User: The target is a DNA-binding transcriptional regulator of the MarR family, from Hyphomicrobiales.

Target sequence: MRVYTRIMDMDTCICTGLRQAAFDITEIYDSYLEPSGLKITMFRVLRRLSSAEQASITELAVIVGVDRSTLGRNLRVLERMNLVAFEEAEDARSRTIVLTALGRTTLAKATPLWVKAQTKMRSVLGEELKSVFVAMTKVKHAAEAQ

Starting design, a 74-residue minibinder: QEEEEEEERYARAFIALARLARKLLEKAENEDEMDDVIYKLVQKYAEITGGDTDLAIAFGERLMEIKEEVRRRR

Here is the predicted structure of the unmutated complex.
Amino acid sequence: MRVYTRIMDMDTCICTGLRQAAFDITEIYDSYLEPSGLKITMFRVLRRLSSAEQASITELAVIVGVDRSTLGRNLRVLERMNLVAFEEAEDARSRTIVLTALGRTTLAKATPLWVKAQTKMRSVLGEELKSVFVAMTKVKHAAEAQ
Amino acid sequence: QEEEEEEERYARAFIALARLARKLLEKAENEDEMDDVIYKLVQKYAEITGGDTDLAIAFGERLMEIKEEVRRRR
Repeated sequence: MRVYTRIMDMDTCICTGLRQAAFDITEIYDSYLEPSGLKITMFRVLRRLSSAEQASITELAVIVGVDRSTLGRNLRVLERMNLVAFEEAEDARSRTIVLTALGRTTLAKATPLWVKAQTKMRSVLGEELKSVFVAMTKVKHAAEAQ
Repeated sequence: QEEEEEEERYARAFIALARLARKLLEKAENEDEMDDVIYKLVQKYAEITGGDTDLAIAFGERLMEIKEEVRRRR
């Protein structure tokens, strides 16, 4: 399939184009991470927990960029894999999620694979990388202004 | 005290591995070989730093910069 044909099929809808790009890049990162047993969304959760020690479900959903139901399913998978644990906060309104020792080890194994994916995508995007970040930031600001 | 000595050790390893990376990247014949060099050296630095994710990512970012410098000088 030629790139020319795919561009014509997008119908110039900005939303459709961005959603397809998000799906495609997710598949690329998942492929790079496969030896670690993680999907990119799982990697992002573990990485945030590594930096913050703990986080609420609401905080993680924002950071990962998925709705709460999708995040909840991902967290149950991570818990069954023994990579995270749920702890009740002293405030009964919230539960916190923490990284286990196995979660730290798994994240450490996955990190070089994620760097490899980043390296590949920087090369693919080339000189357009800065423009892509600018565009993504503009979309984020437009959404926040609503 | 001990944290400062650890930071100095990690910094020396960072510099030494980045110098090695530059030499290997200059010899690489294609993009796939460059990416493999980066992967292996980031893996090594992560091992040296006890699996510290932030340090491994920072090192990876440095190697990506070196790769771009090498590509521009072709």

Where does the binder sit?

Expert: Its helices 2 and 3 lie against a helical surface, mainly the target's stretch from Thr111 to Ser123, along with target Arg47. All structures and outcomes here come from computation, not from experiment.

User: With the starting design as the running best, what does Tyr39Arg + Lys67Ile do to the binder? Tyr39, on helix 2, packs against target Pro112, Leu113 and Lys116, while Lys67, on helix 3, grazes target Thr119 and Ser123.

Expert: It brings a large predicted loss, and the mutant has no reliable placement. Putting a positive charge where a ring lay beside target Lys116 may be costly, but the two changes cannot be separated.

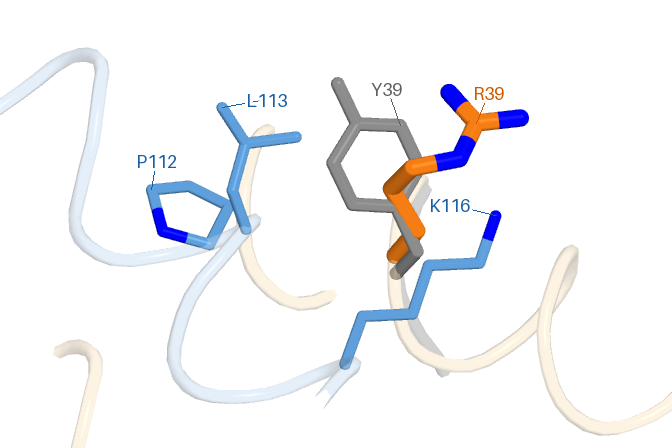
Tyr39Arg laid onto the earlier pose, with the old side chain gray, the new one orange, and target Pro112, Leu113 and Lys116 blue. The close-ups each come from a single predicted structure, whose polar contacts are dashed; the discussion ignores those that don't recur across predictions.

User: What about Met64Gln? This helix 3 methionine rests on target Gln118, Thr119 and Arg122.

Expert: That is a predicted loss. Gln64 hydrogen-bonds to target Thr119 and still touches Arg122, but leaves Gln118. Although binder Asp35 and Lys67 pick up packing, a polar amide probably replaces methionine's flexible, nonpolar surface poorly.

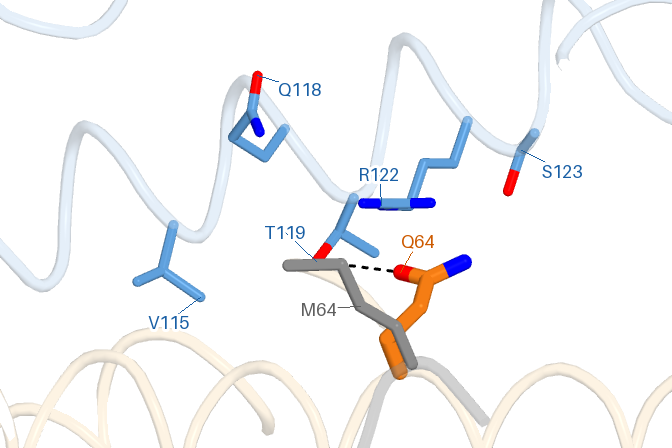
Met64Gln with target Gln118, Thr119 and Arg122.

User: And Thr53His + Met64Gln? Thr53, on helix 3, touches target Thr111, and Met64 covers target Gln118, Thr119 and Arg122.

Expert: The predicted loss is large, leaving the binding mode uncertain. Since Met64Gln alone costs less, histidine likely adds to the damage, perhaps because its ring is too bulky here.

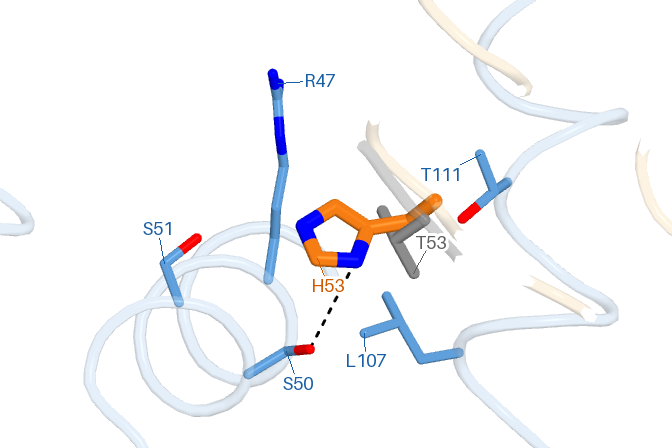
Thr53His with target Arg47, Leu107 and Thr111.

User: How does Gln43Tyr + Met64Leu fare? Gln43, on helix 2, leans on target Pro112, and Met64 has the same three partners.

Expert: No dependable pose emerges, and the predicted loss is large. A bigger ring at 43 or a branched chain at 64 could disturb the fit; either might be responsible.

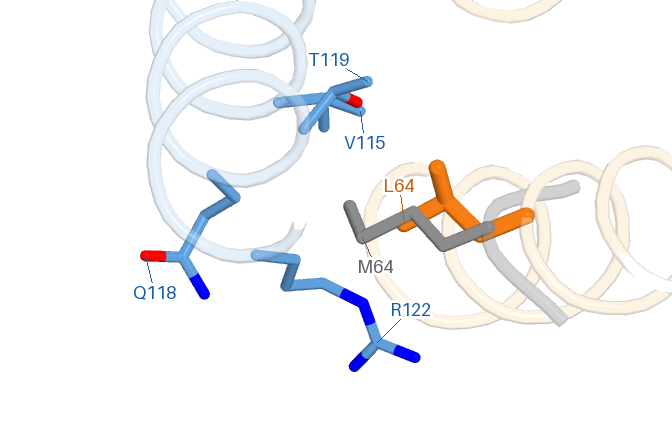
Met64Leu with target Gln118, Thr119 and Arg122.

User: What happens with Thr53Val, at the threonine against target Thr111?

Expert: A predicted gain makes this the running best. Val53 packs against target Leu107, and binder Lys67 settles onto target Thr119. Valine keeps threonine's shape but trades the hydroxyl for a methyl, which plausibly suits a leucine neighbor.

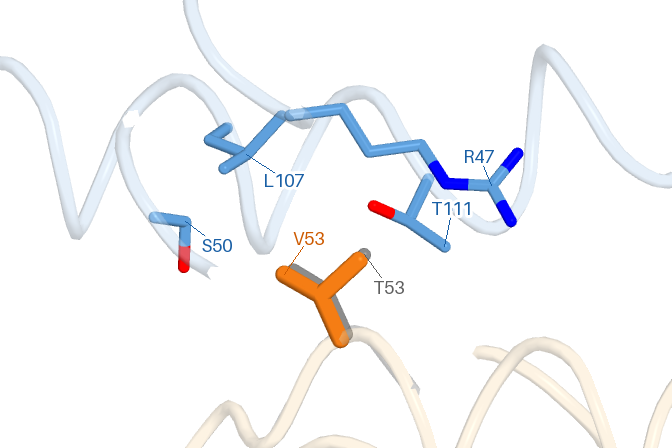
Thr53Val with target Leu107 and Thr111.

User: How about Tyr39Ala, at the ring lying over target Pro112, Leu113 and Lys116?

Expert: This gives a large predicted loss. Ala39 reaches only Lys116, and binder Met64 loses a contact with target Val115, though binder Asp35 gains one with target Thr119. A methyl group presumably leaves too much of the patch uncovered.

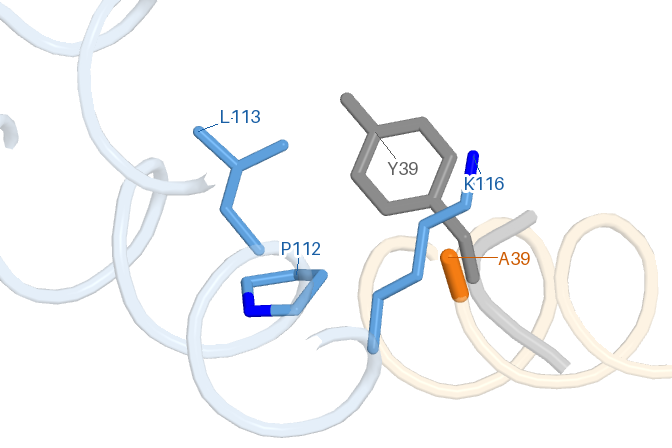
Tyr39Ala with target Pro112, Leu113 and Lys116.

User: What of Ile15Ala + Lys67Met? Ile15, on helix 1, has no lasting target contact. Lys67 now touches target Thr119 and hydrogen-bonds to Ser123.

Expert: Together they give a predicted loss. Ala15 stays off the target, and Met67 keeps Thr119 without the hydrogen bond. Binder Glu68 gains a salt bridge to target Arg122, while binder Met64 slips off target Val115. The missing bond may matter, or alanine may weaken the binder's own packing.

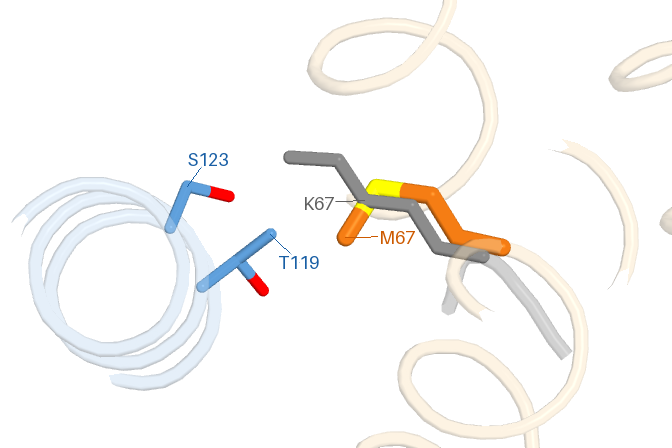
Lys67Met with target Thr119 and Ser123.

User: And Asp54Glu? This helix 3 aspartate only brushes target Ser51.

Expert: The result is a predicted gain, so Glu54 joins Val53 in the running best. It forms a salt bridge with target Arg47. The charge is unchanged, so the extra methylene probably supplies the reach needed to meet the arginine.

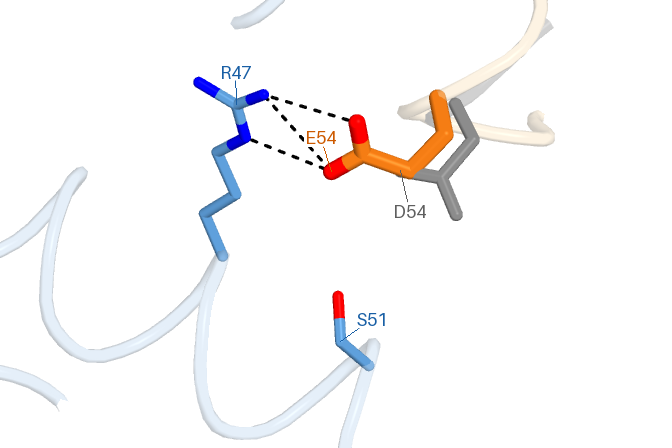
Asp54Glu with target Arg47 and Ser51.

User: What does Asp35Glu + Ala46Leu do? Both are on helix 2, where Asp35 skims target Lys116, Thr119 and Lys120, and Ala46 makes no consistent contact.

Expert: The pair earns a predicted gain, and both changes enter the running best. Glu35 hydrogen-bonds to target Tyr32 and lies along Lys116 and Lys120, while Leu46 covers target Ala108 and Pro112. Binder Glu54 adds a hydrogen bond to target Ser51, and binder Lys67 gives up its bond to target Ser123. Both longer side chains seem to fill gaps, the acid near lysines and the leucine on nonpolar surface, but neither can be credited alone.

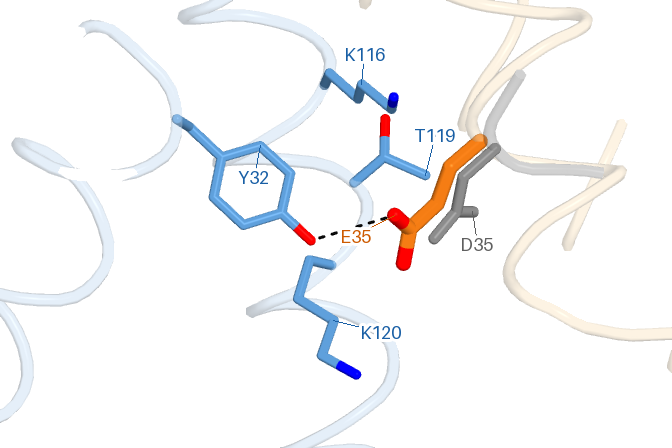
Asp35Glu with target Tyr32, Lys116 and Lys120.

User: What about Asp32Glu? The binder's Asp32, on helix 2, has no regular partner on the target.

Expert: The prediction is essentially unchanged, so the running best keeps aspartate. Glu32 finds no partner either, although binder Ile38 now touches target Thr119. Extra length apparently does little with nothing in reach.

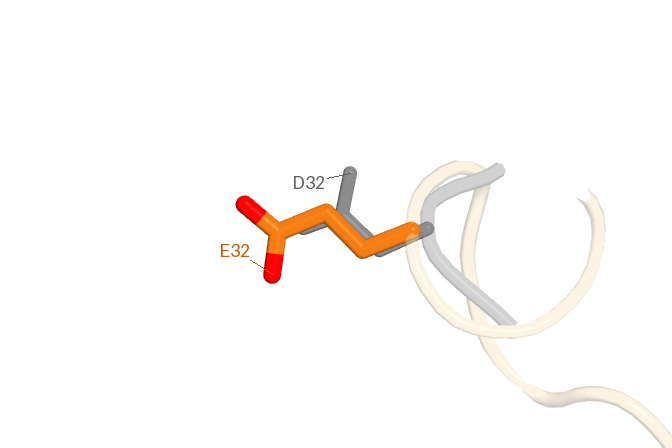
Asp32Glu, with no target residue near enough to draw.

User: How does Tyr39Ile do, replacing the ring against target Pro112, Leu113 and Lys116?

Expert: It comes out as a predicted loss. Ile39 holds Pro112 and Lys116 but misses Leu113. Binder Glu31 loses its bond to target Ser123, and binder Glu35 lets go of target Tyr32 and Lys120, though binder Glu68 pairs with target Arg122. Being nonpolar seems insufficient without the breadth of a ring.

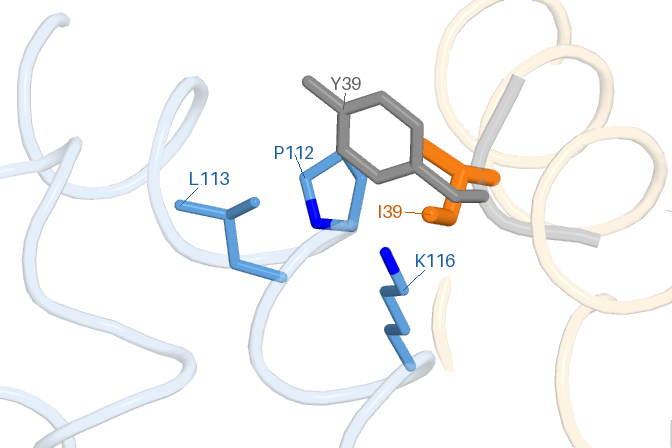
Tyr39Ile with target Pro112, Leu113 and Lys116.

User: And Tyr39Arg by itself, at that same contact with target Pro112, Leu113 and Lys116?

Expert: A large predicted loss follows. The binder adopts a different pose, in which Arg39 has no stable target contact. Its charge probably suits neither the nonpolar patch nor the lysine, and this change alone could account for the earlier result with Lys67Ile.

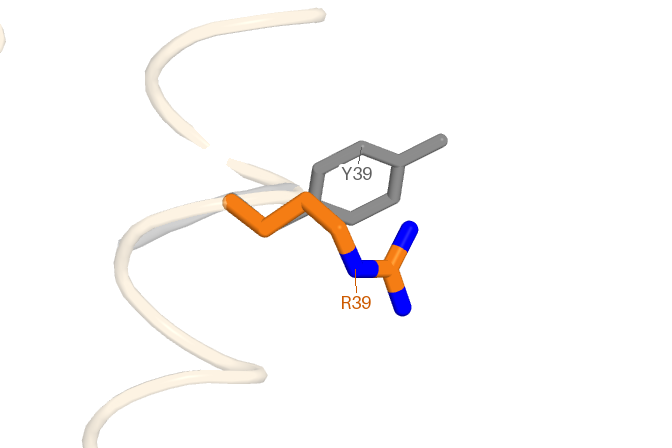
Tyr39Arg, with the earlier binder laid onto the mutant's pose and no target residue near enough to draw.

User: What about Ile38Val? Ile38, on helix 2, only just reaches target Val115 and Thr119.

Expert: The predictions show no real difference, and isoleucine stays. Val38 grazes the same two residues, so the methyl group it lacks probably contributes little.

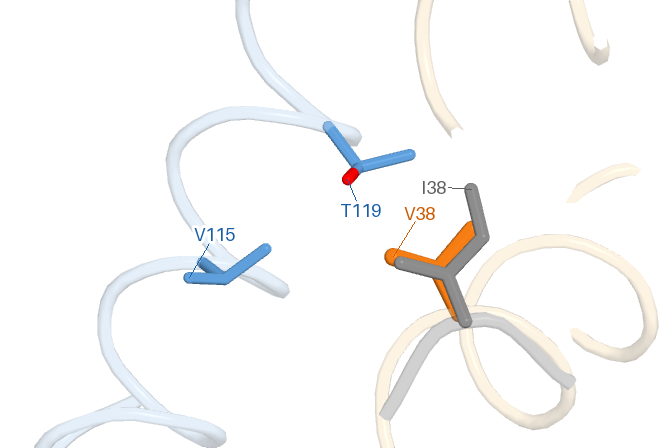
Ile38Val with target Val115 and Thr119.

User: What happens with Glu54Ala + Met64Leu? Glu54 bonds to target Arg47 and Ser51, and Met64 rests on target Gln118, Thr119 and Arg122.

Expert: This mutant suffers a large predicted loss. Ala54 drops both polar contacts and Leu64 misses Gln118, while binder Ile38 gains packing on target Thr119. The missing salt bridge is a likely cause, but leucine appears in an earlier large loss too and may share the blame.

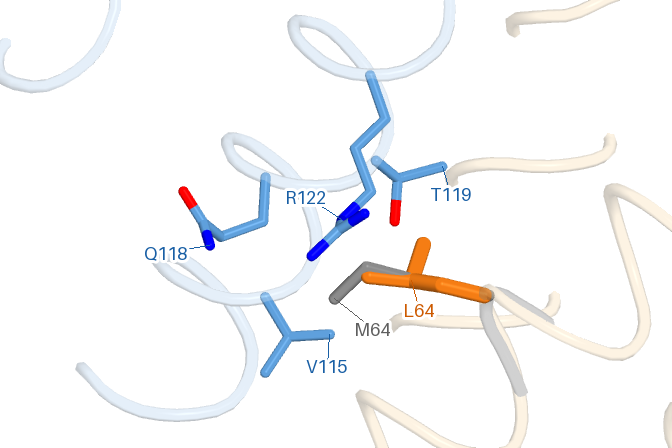
Met64Leu with target Gln118, Thr119 and Arg122.

User: And Glu54Thr + Lys67Arg? Glu54 has those same bonds to target Arg47 and Ser51, and Lys67 lies against target Thr119.

Expert: The outcome is a large predicted loss. Thr54 merely brushes Ser51. Arg67 keeps Thr119 and hydrogen-bonds to target Ser123, and binder Ile38 also meets Thr119. Since position 67 gains contacts, the short, uncharged threonine is the likelier cause, though it is not isolated.

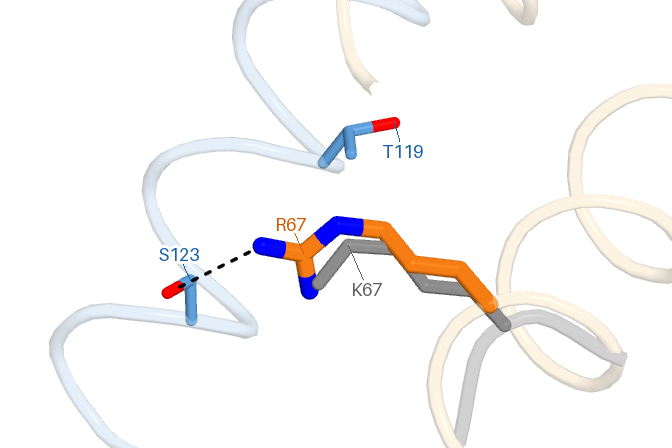
Lys67Arg with target Thr119 and Ser123.

User: What does Gln43Lys do, where glutamine leans on target Pro112?

Expert: It is about neutral in the predictions and is not carried forward. Lys43 touches the same proline, suggesting that the contact depends on the side chain's carbon stem more than its tip.

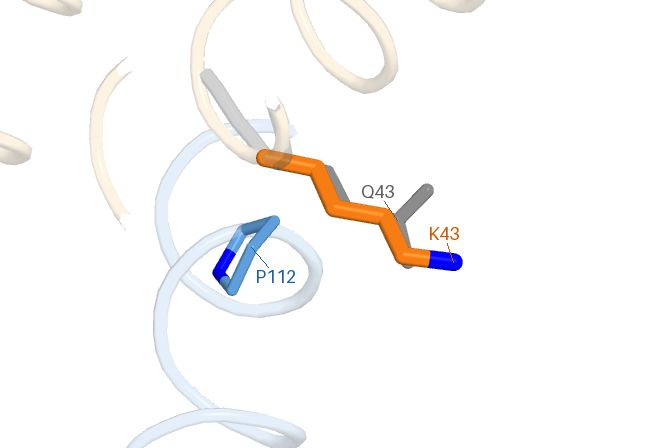
Gln43Lys with target Pro112.

User: How about Tyr39Phe, at the tyrosine on target Pro112, Leu113 and Lys116?

Expert: Neither a gain nor a loss is predicted, so tyrosine remains. Phe39 keeps all three contacts. Taken with the alanine, isoleucine and arginine mutants, this suggests that the aromatic ring matters and the hydroxyl is dispensable.

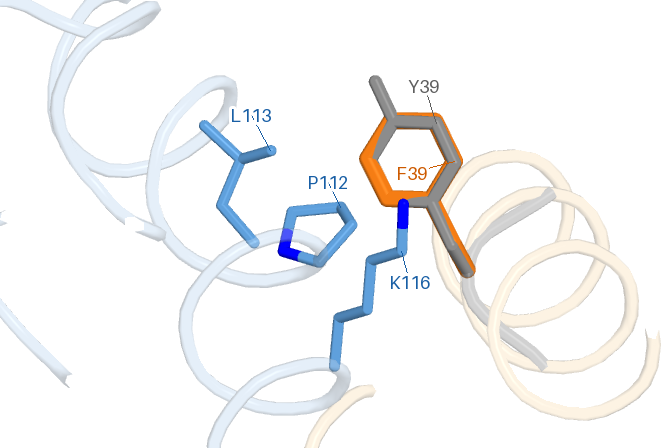
Tyr39Phe with target Pro112, Leu113 and Lys116.

User: And Asp36Glu? Asp36, on helix 2, forms a salt bridge with target Lys116.

Expert: The predicted result is level with the running best, which stays as it is. Glu36 makes the same bridge, presumably because the flexible lysine can meet an acid of either length.

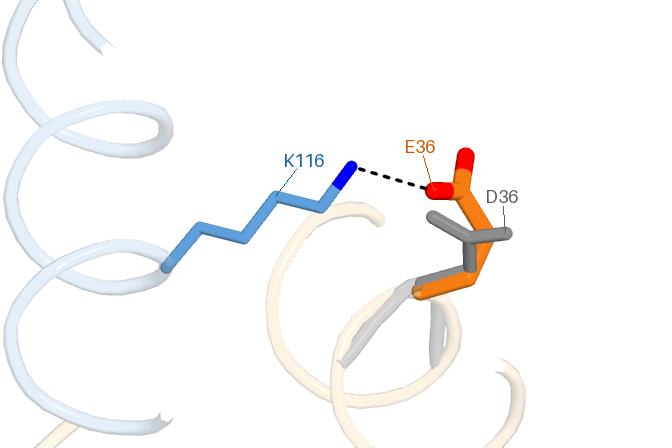
Asp36Glu with target Lys116.

User: What about Glu35Asp + Leu46Arg? Glu35 bonds to target Tyr32 and lies along Lys116 and Lys120, while Leu46 covers target Ala108 and Pro112.

Expert: They produce a large predicted loss. Asp35 loses Tyr32 and only skims the lysines. Arg46 keeps leucine's partners and adds a hydrogen bond to the Ala108 backbone. Binder Lys67 regains target Ser123, but binder Glu54 loses target Ser51. The shorter acid, the charge on a nonpolar patch, or both may be responsible.

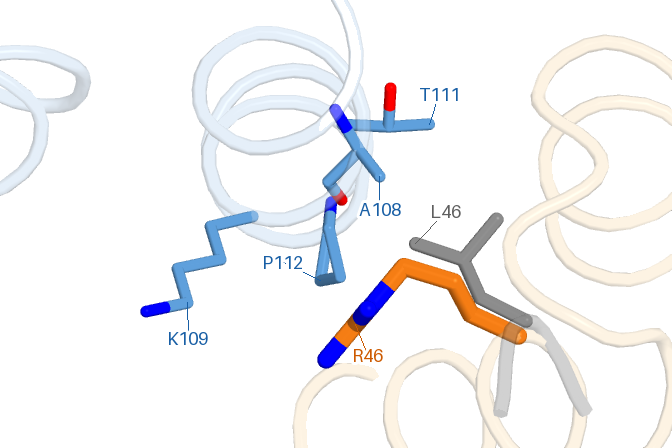
Leu46Arg with target Ala108 and Pro112.

User: Which design comes out best overall?

Expert: The one carrying Asp35Glu + Ala46Leu + Thr53Val + Asp54Glu. It shows a large predicted gain over the start and has a confidently modelled interface, though whether it really binds is unknown.

Final sequence: QEEEEEEERYARAFIALARLARKLLEKAENEDEMEDVIYKLVQKYLEITGGDVELAIAFGERLMEIKEEVRRRR

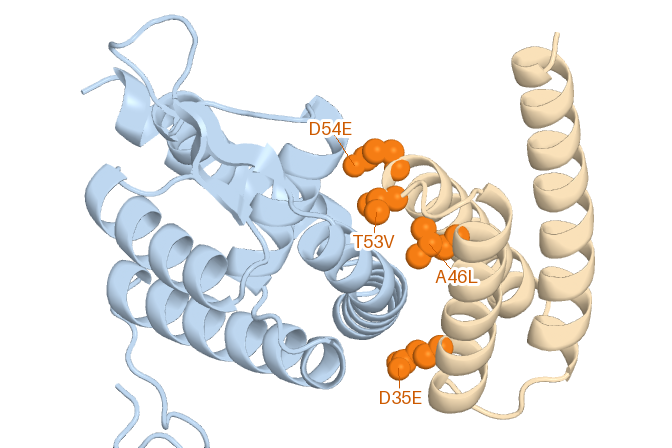
The final complex, with the target pale blue, the binder pale orange and the side chains that differ from the start as orange spheres.

User: So what does this target want from a binder?

Expert: The predictions favor a nonpolar center with well-placed acids around it. On binder helix 2, they favor tyrosine or phenylalanine at 39, over target Pro112, Leu113 and Lys116. Leucine at 46, on target Ala108 and Pro112, and glutamate at 35, reaching target Tyr32 and the lysines, are favored as a pair.

On helix 3, they favor valine at 53, against target Leu107 and Thr111, glutamate at 54, long enough to reach target Arg47, and methionine at 64, across target Gln118, Thr119 and Arg122. Binder Glu31, Val42 and Ile57 also contact the target, but no mutant tests them. There is latitude for either acid at binder positions 32 and 36, valine at 38 and lysine at 43.

The predictions argue against small, branched or positively charged side chains at 39, glutamine at 64, and short side chains at 54. Histidine at 53, leucine at 64, tyrosine at 43 and arginine at 46 deserve caution, though each appears only alongside another change.